# Fitting a minibinder to a tryptophan loop of a Paenibacillus methyltransferase

A tryptophan in a surface loop offers its broad indole ring to any binder approaching this site. Around it lie more aromatic side chains, a stretch of helix bearing leucines, and several charged residues. The target is a methyltransferase type 11 domain-containing protein from Paenibacillus, and the starting design is a helical minibinder of 82 residues.

Target sequence: MNYHEIIAAVGEGSAHPGGFQGTLDFMEFIGITPGLRVLEVGCGTGRTACLLAQMGAQVTAMDQSIVMLEKAEQRAQQQQLQIEWIQGNITAIPLRSDTYDAVIAESVTVFTADPVKAFREYHRVLRKGGQVWDRELFQTQPHPALEREMRELYGNLRLPDAAAWMRMLRDAGFQEVRQWRPEPDAAPNGRHNEKGNGGRAIAFDWQNAWDPYRIIDLEALQDPAVGTFFRENEAFLQRYRNHLSYGVFLAQKAG

Starting binder sequence: MDLDRIIEFLAEKSGKMSEEEIREKFESFDSLKEIAKLIIELAINMSDEDREELFNIVLEEAKKDPDLRQILADLFLFIYSN

Co-folded model of the target and the binder:
Amino acid sequence: MNYHEIIAAVGEGSAHPGGFQGTLDFMEFIGITPGLRVLEVGCGTGRTACLLAQMGAQVTAMDQSIVMLEKAEQRAQQQQLQIEWIQGNITAIPLRSDTYDAVIAESVTVFTADPVKAFREYHRVLRKGGQVWDRELFQTQPHPALEREMRELYGNLRLPDAAAWMRMLRDAGFQEVRQWRPEPDAAPNGRHNEKGNGGRAIAFDWQNAWDPYRIIDLEALQDPAVGTFFRENEAFLQRYRNHLSYGVFLAQKAG
Amino acid sequence: MDLDRIIEFLAEKSGKMSEEEIREKFESFDSLKEIAKLIIELAINMSDEDREELFNIVLEEAKKDPDLRQILADLFLFIYSN
Repeated sequence: MNYHEIIAAVGEGSAHPGGFQGTLDFMEFIGITPGLRVLEVGCGTGRTACLLAQMGAQVTAMDQSIVMLEKAEQRAQQQQLQIEWIQGNITAIPLRSDTYDAVIAESVTVFTADPVKAFREYHRVLRKGGQVWDRELFQTQPHPALEREMRELYGNLRLPDAAAWMRMLRDAGFQEVRQWRPEPDAAPNGRHNEKGNGGRAIAFDWQNAWDPYRIIDLEALQDPAVGTFFRENEAFLQRYRNHLSYGVFLAQKAG
Repeated sequence: MDLDRIIEFLAEKSGKMSEEEIREKFESFDSLKEIAKLIIELAINMSDEDREELFNIVLEEAKKDPDLRQILADLFLFIYSN
């Protein structure tokens, strides 16, 4: 099983830096208004898409995995939410140009071999003046083994630094490119707010992990490779904690 | 929801609460989240082997009871992400 198959099997809805609390913090910061037309790319099991719909957005959610979309649809049905579900690839989005107010990506763009091509598709589907919000892991300083170990865990990918993420957004035609985080320089050991809600920068947050709409494949959890992957993933994040960070990269399509 | 096997194992391996005490706590809780939280609190000081056995017990019970699936997910992430 690869990384994404394992995440689908456990029904995880917050497999991105900052966890679900990070998603909540960003939505509070950016201010989701009722009626906002939002495309989420790489929606996984649909936890963020459902949150956006609950906040009153008009949500279209896309993933390449039918297994993810089936779980995402079940999650939305249990909450009586209306979401448009699309199967698609982020480098060739099967949606019209100039349509959405915002495109949201949470830890999906890093997995394509051609992030600029994905960003061009995000740019294409946005209306003039629309924004992209892309939460991504990035390396803060080089380490010779980091990319090799990432390929062993997640498949064939390269991890940009923050400047490279921002440069790729500009290359795709975006303006006003910047980075957002809820706190400046949240510590890699997980302390990044003062409300007693102890999240880790890129690790699981037990206090906000509860997800009553999670859809779990019990048969997959019997495969020892699933547990082994999570242990190796935790060891990787701990080993490189001083070489990794995350942020939400924000950019705008010209008016 | 039948928690007997889970309660017996927690009492035996955690050493912190009797079966009676655990059962009373579980019966007092209004939510599966509180049950999951207590299971994880009792598992913190277990060996890796005992935690994996606990996971397998909860997995077998979750085949019979959908409510245990959410507890299983939290326990899985605790065991394999710490």

All structures and binding outcomes here come from computation, not experiment.

The loop tryptophan is the target's W210, and its aromatic neighbours are F204 and W206. The starting binder meets this patch mainly with helix 3, while helix 4 lies against the target's L218, L221 and Q222. Binder helix 5 runs across the site from W210 to F230 and R231. Every mutation below is in the binder, and each variant is built on the running best and compared with it.

## Y80N

The Y80N variant is a better predicted binder than the starting design. Near the end of helix 5, the binder's Y80 rests against the target's G227 and R231, with a backbone-to-backbone hydrogen bond to R231. Asparagine keeps all of this and adds another hydrogen bond to R231, while binder A36 comes into contact with W210. A small amide probably suits this spot because it offers a polar partner without much bulk. The variant becomes the running best.

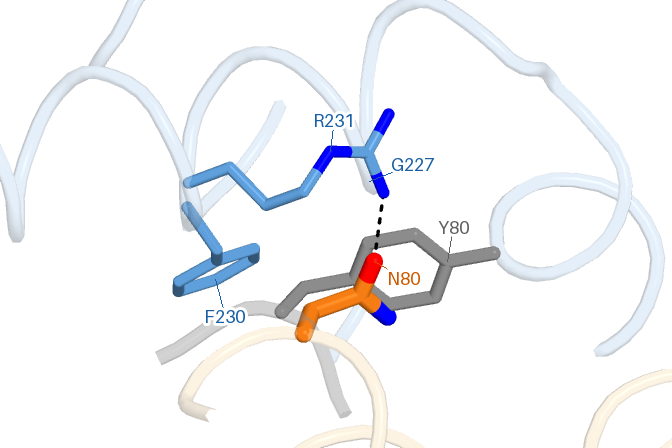
Y80N beside target G227, F230 and R231, with the old side chain in gray, the new one in orange and target residues in blue. These views use one predicted model apiece and draw its polar contacts as dashes; the description keeps to bonds found in a majority of the models.

## L59N and Q70R

Together, L59N and Q70R are predicted to be very harmful. In the running best, binder L59 on helix 4 sits against the target's L218 and Q222. Binder Q70 on helix 5 touches W210, P212 and R214 and hydrogen-bonds to the R214 backbone.

The variant cannot be placed reliably on the target, so there are no new contacts to read. Asparagine may be too polar for the leucine contact, or the new arginine may be repelled by R214. Neither mutation is kept.

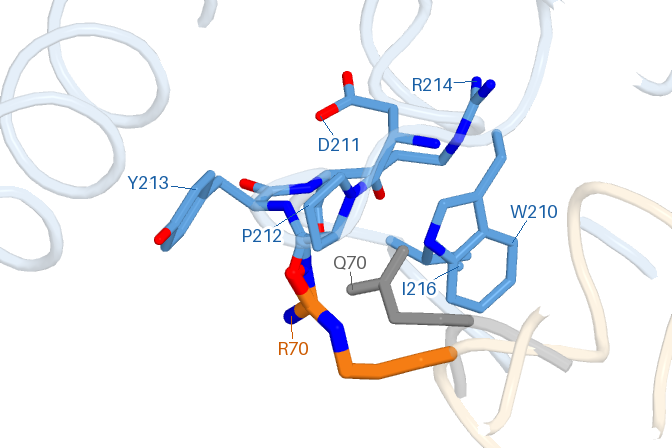
Q70R with the target loop residues W210, D211, P212, Y213, R214 and I216.

## L72A and S81T

Combining L72A with S81T gives a design that is superior by the score. Both positions are on helix 5. Binder L72 leans on the target's L221, which alanine hardly reaches, and binder A73 loses its contact with R214. At position 81, serine has no stable partner, whereas threonine settles against the target's E234.

Threonine's extra methyl group may extend the interface, or the smaller residue at 72 may let the helix seat differently. The credit cannot be divided, and both mutations are carried forward.

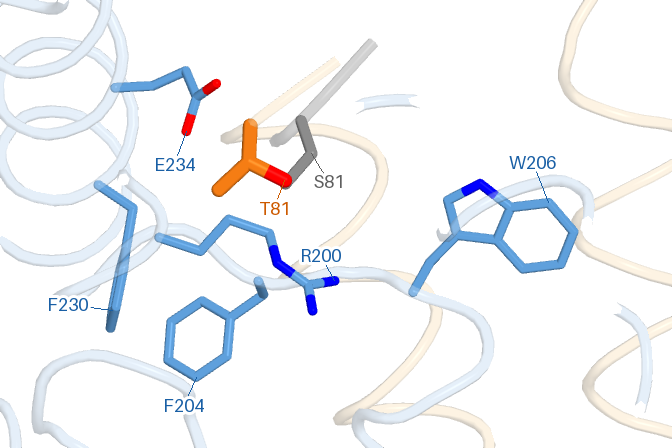
S81T with target R200, F204, W206, F230 and E234.

## L77K and N80Y

With L77K and N80Y, the design is a far poorer predicted binder. Binder L77 lies against the target's F204 and F230. Lysine gives up those rings for a salt bridge with E12, which also brings its positive charge near R214. Tyrosine at 80 still touches G227 and R231 but makes neither of the hydrogen bonds to R231. Farther off, binder A36 shifts from W210 to W206, and I71 leaves W210.

The salt bridge seems a poor exchange for the lost hydrophobic contact and hydrogen bonds. The running best stands.

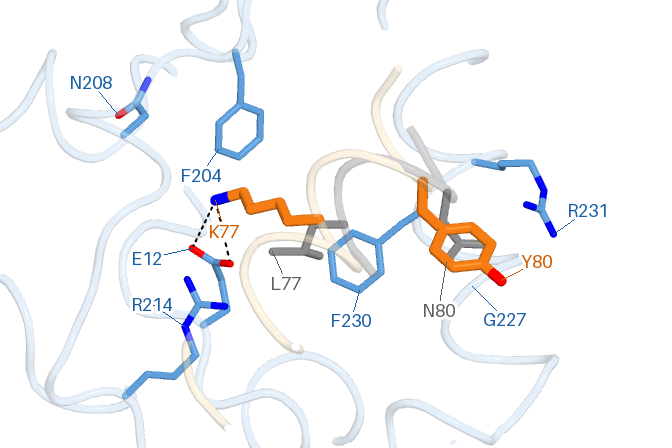
L77K and N80Y with target E12, F204, N208, R214, G227, F230 and R231.

## K33F and D74F

The pair K33F and D74F is predicted to be helpful. On helix 3, phenylalanine at 33 takes over the lysine's contact with the target's W210. On helix 5, D74 touches only W210, but F74 reaches F204, W206 and A209 as well. Binder A62 also gains a contact with L218.

Two charged side chains beside an aromatic patch have become nonpolar rings, which plausibly bury it better. Position 74 shows the larger change in contacts, though this variant does not separate the mutations. Both enter the running best.

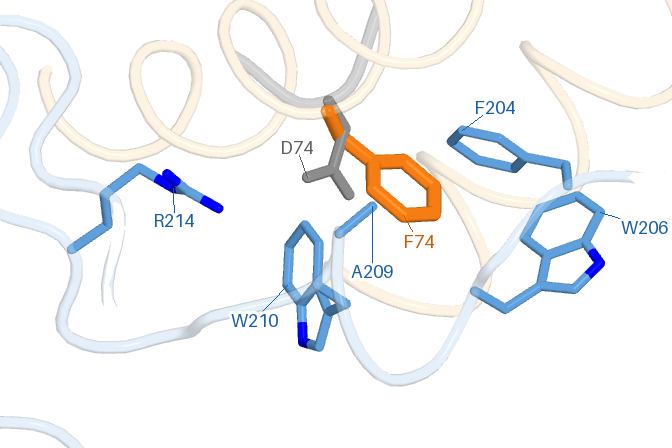
D74F among target F204, W206, A209, W210 and R214.

## F55L

F55L leaves the score essentially unchanged. The binder's F55, on helix 4, rests on the target's L221, and the smaller leucine only grazes it. That contact appears to contribute little, perhaps because binder F76 also covers L221. F55 stays.

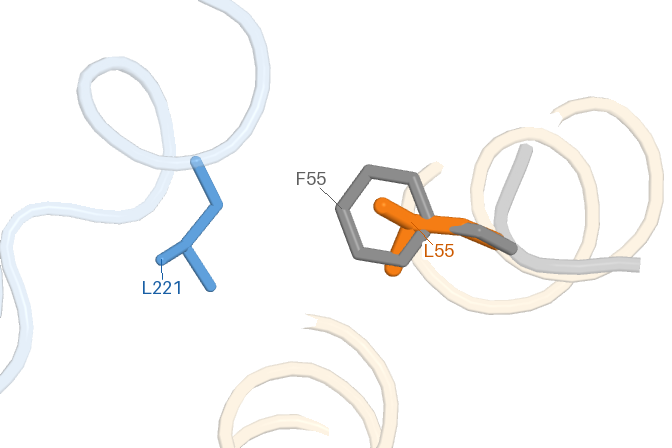
F55L next to target L221.

## F74I

F74I is predicted to be harmless, though it brings no gain. Isoleucine reaches the same target residues as phenylalanine, namely F204, W206, A209 and W210, while binder A36 moves from W210 to W206. This suggests that a sizeable hydrophobic side chain serves here, aromatic or not. The running best retains F74.

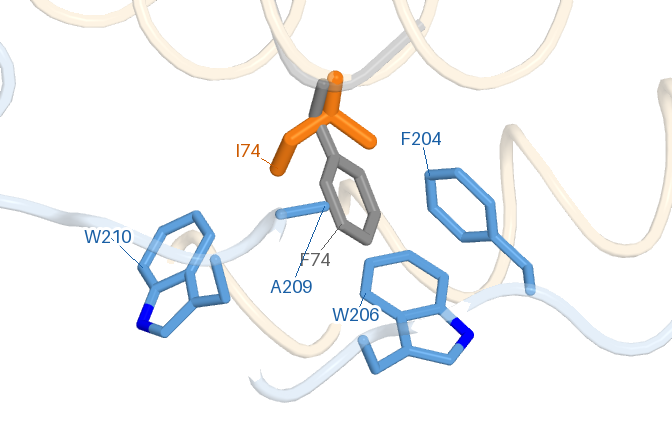
F74I with target F204, W206, A209 and W210.

## L77K and N80Y with F33 and F74 present

On the present running best, L77K with N80Y is inferior by the score. Binder L77 now lies against the target's A209 and F230, and lysine again trades nonpolar contacts for a salt bridge to E12, close to the like charge of R214. Y80 again lacks the hydrogen bonds to R231.

The penalty is smaller than before, possibly because F33 and F74 help hold the rest of the interface in place. Both mutations are dropped.

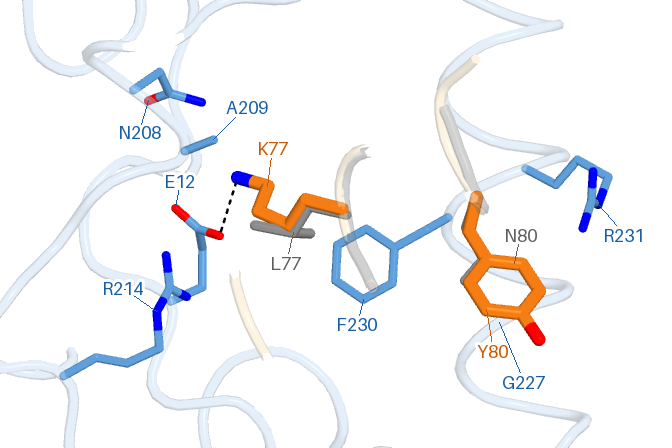
L77K and N80Y with target E12, N208, A209, R214, G227, F230 and R231.

## N45Y

Predicted binding is about the same with N45Y. The binder's N45, in the loop after helix 3, only brushes the target's R200. Tyrosine reaches N197, lying against it and hydrogen-bonding to its backbone. The new contacts do not explain the flat result, and N45 is retained.

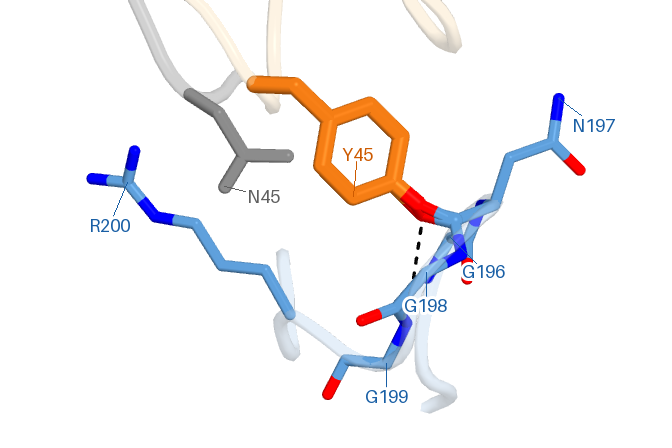
N45Y beside target G196, N197, G198, G199 and R200.

## I44V

I44V makes no appreciable difference to the score. At the end of helix 3, binder I44 touches the target's I202, and valine, one carbon shorter, has no consistent partner. This hydrophobic contact seems dispensable, but removing it gains nothing, so I44 remains.

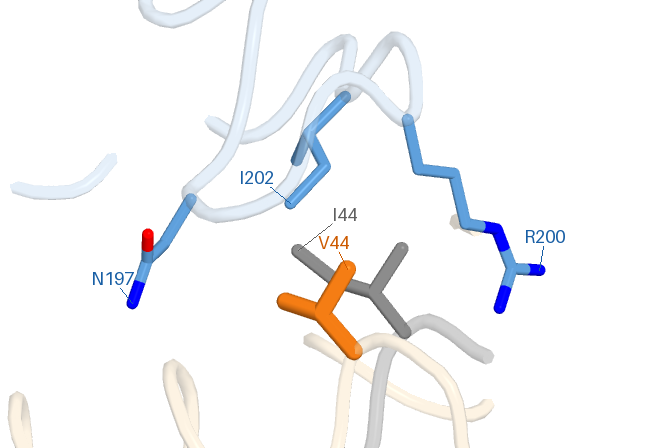
I44V with target N197, R200 and I202.

## F9Y and M46L

The variant with F9Y and M46L is neither a better nor a poorer predicted binder. Position 9 is in binder helix 1 and position 46 is in a loop, and neither engages the target steadily before or after mutation. A neutral result fits conservative changes away from the interface. Neither is adopted.

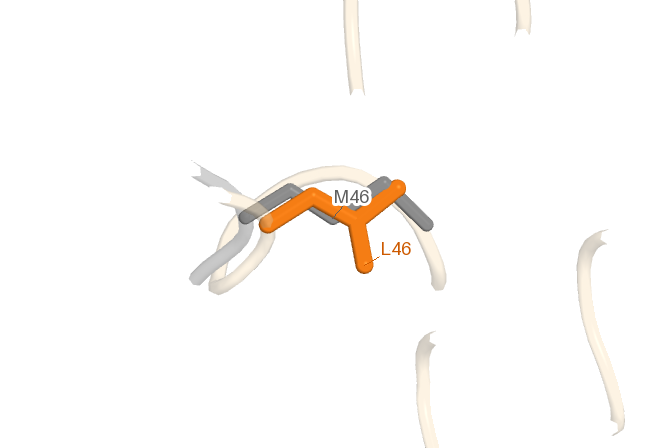
M46L, with no target residue near enough to be drawn.

## R69W and F74D

R69W combined with F74D makes a poorer predicted binder. At position 69 in helix 5, tryptophan touches the target's L218, just as arginine does. Aspartate at 74, however, makes only glancing contact with F204, W206, A209 and W210, and binder A36 loses W210.

The likeliest cause is a short, charged side chain leaving the aromatic patch uncovered, which agrees with the earlier variants at 74. A cost from W69 cannot be excluded. The running best is unchanged.

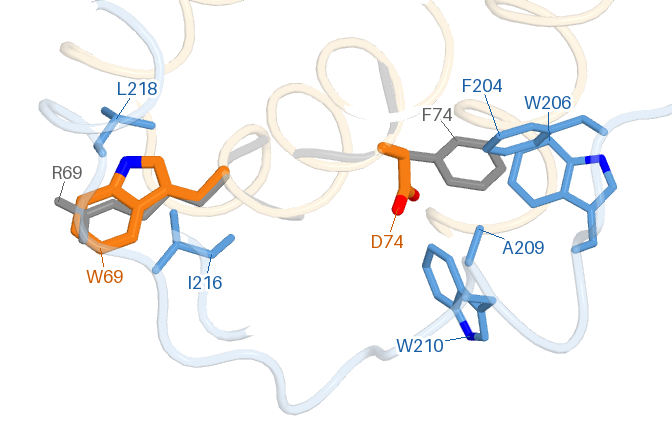
F74D and R69W with target F204, W206, A209, W210, I216 and L218.

## E60S

E60S is predicted to be neutral. Neither glutamate nor serine at this position in binder helix 4 holds a contact with the target, so the lost charge has no evident role in the interface. E60 is left in place.

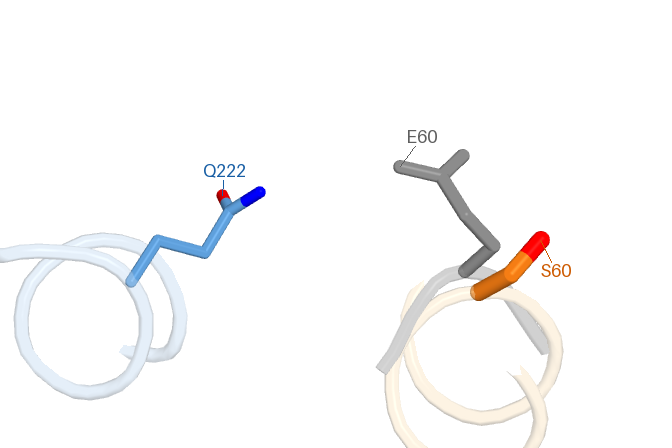
E60S near target Q222.

## A36Y and L77S

The score rates the A36Y and L77S variant as far inferior. On helix 3, binder A36 touches the target's W210, and tyrosine adds contact with W206 and a hydrogen bond to its backbone. Serine at 77 loses A209 and F230 and merely skims R214. Meanwhile binder F74 comes away from W210, and A73 regains R214.

The bulky tyrosine may crowd F74, and serine is probably too small and polar to stand in for leucine. Either or both could account for the drop, and neither is kept.

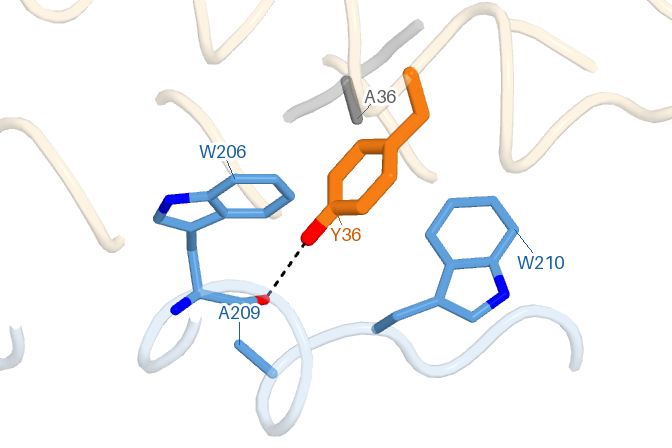
A36Y with target W206, A209 and W210.

## N80L

On its own, N80L is predicted to be severely harmful. Leucine lies against the target's F230 and R231, but the contact with G227 and both hydrogen bonds to R231 disappear. Nearby, binder F76 loses G227 and L77 loses F230.

Leucine is close to asparagine in size, but its side chain cannot hydrogen-bond, and it seems to unseat this end of helix 5. Asparagine is preferred to both leucine and tyrosine, which points to the value of its polar grip on R231. N80 stays.

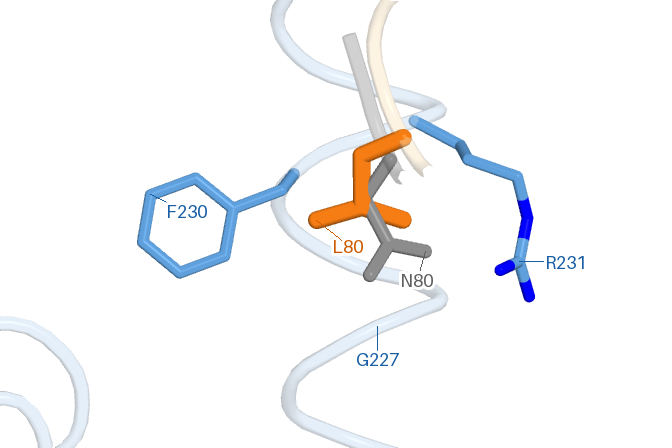
N80L with target G227, F230 and R231.

## The resulting design

The best design overall carries K33F, L72A, D74F, S81T and Y80N. It is a far better predicted binder than the starting design, and its interface is modelled with confidence.

Final binder sequence: MDLDRIIEFLAEKSGKMSEEEIREKFESFDSLFEIAKLIIELAINMSDEDREELFNIVLEEAKKDPDLRQIAAFLFLFINTN

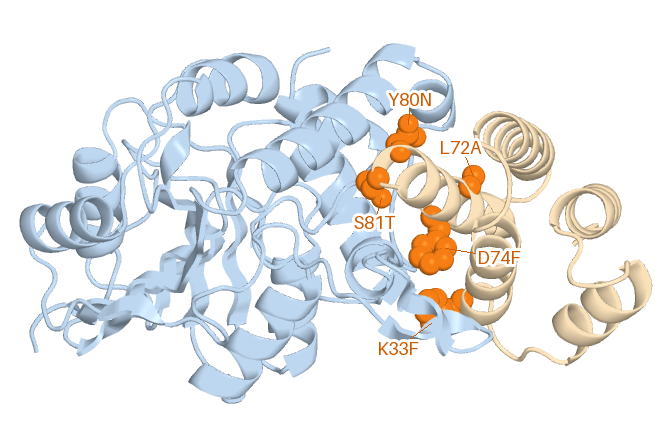
The final complex, with the target in pale blue, the binder in pale orange and the side chains that differ from the start as orange spheres.

## What this target wants from a binder

The predictions favor a hydrophobic surface over the target's F204, W206, A209 and W210. Binder position 74 is central to it, and phenylalanine and isoleucine serve about equally. L32, F33, A36 and I40 of helix 3 complete the cover. Further along helix 5, F76 and L77 lie against the target's F230. At position 80 the clear preference is asparagine, hydrogen-bonded to R231, with T81 beside it touching E234.

The predictions disfavor leucine or tyrosine at 80. Variants with aspartate at 74, lysine or serine at 77, or L59N with Q70R also fare worse, although each of these mutations comes with a partner that may share the blame. Keeping the binder's L59, Q70 and L77, and a small residue at 36, is the cautious choice.

The substitutions tried at binder positions 9, 44, 45, 46, 55 and 60 have little predicted effect. A new salt bridge or hydrogen bond is no guarantee of a gain here, particularly when it costs hydrophobic contact or the hold on the target's R231.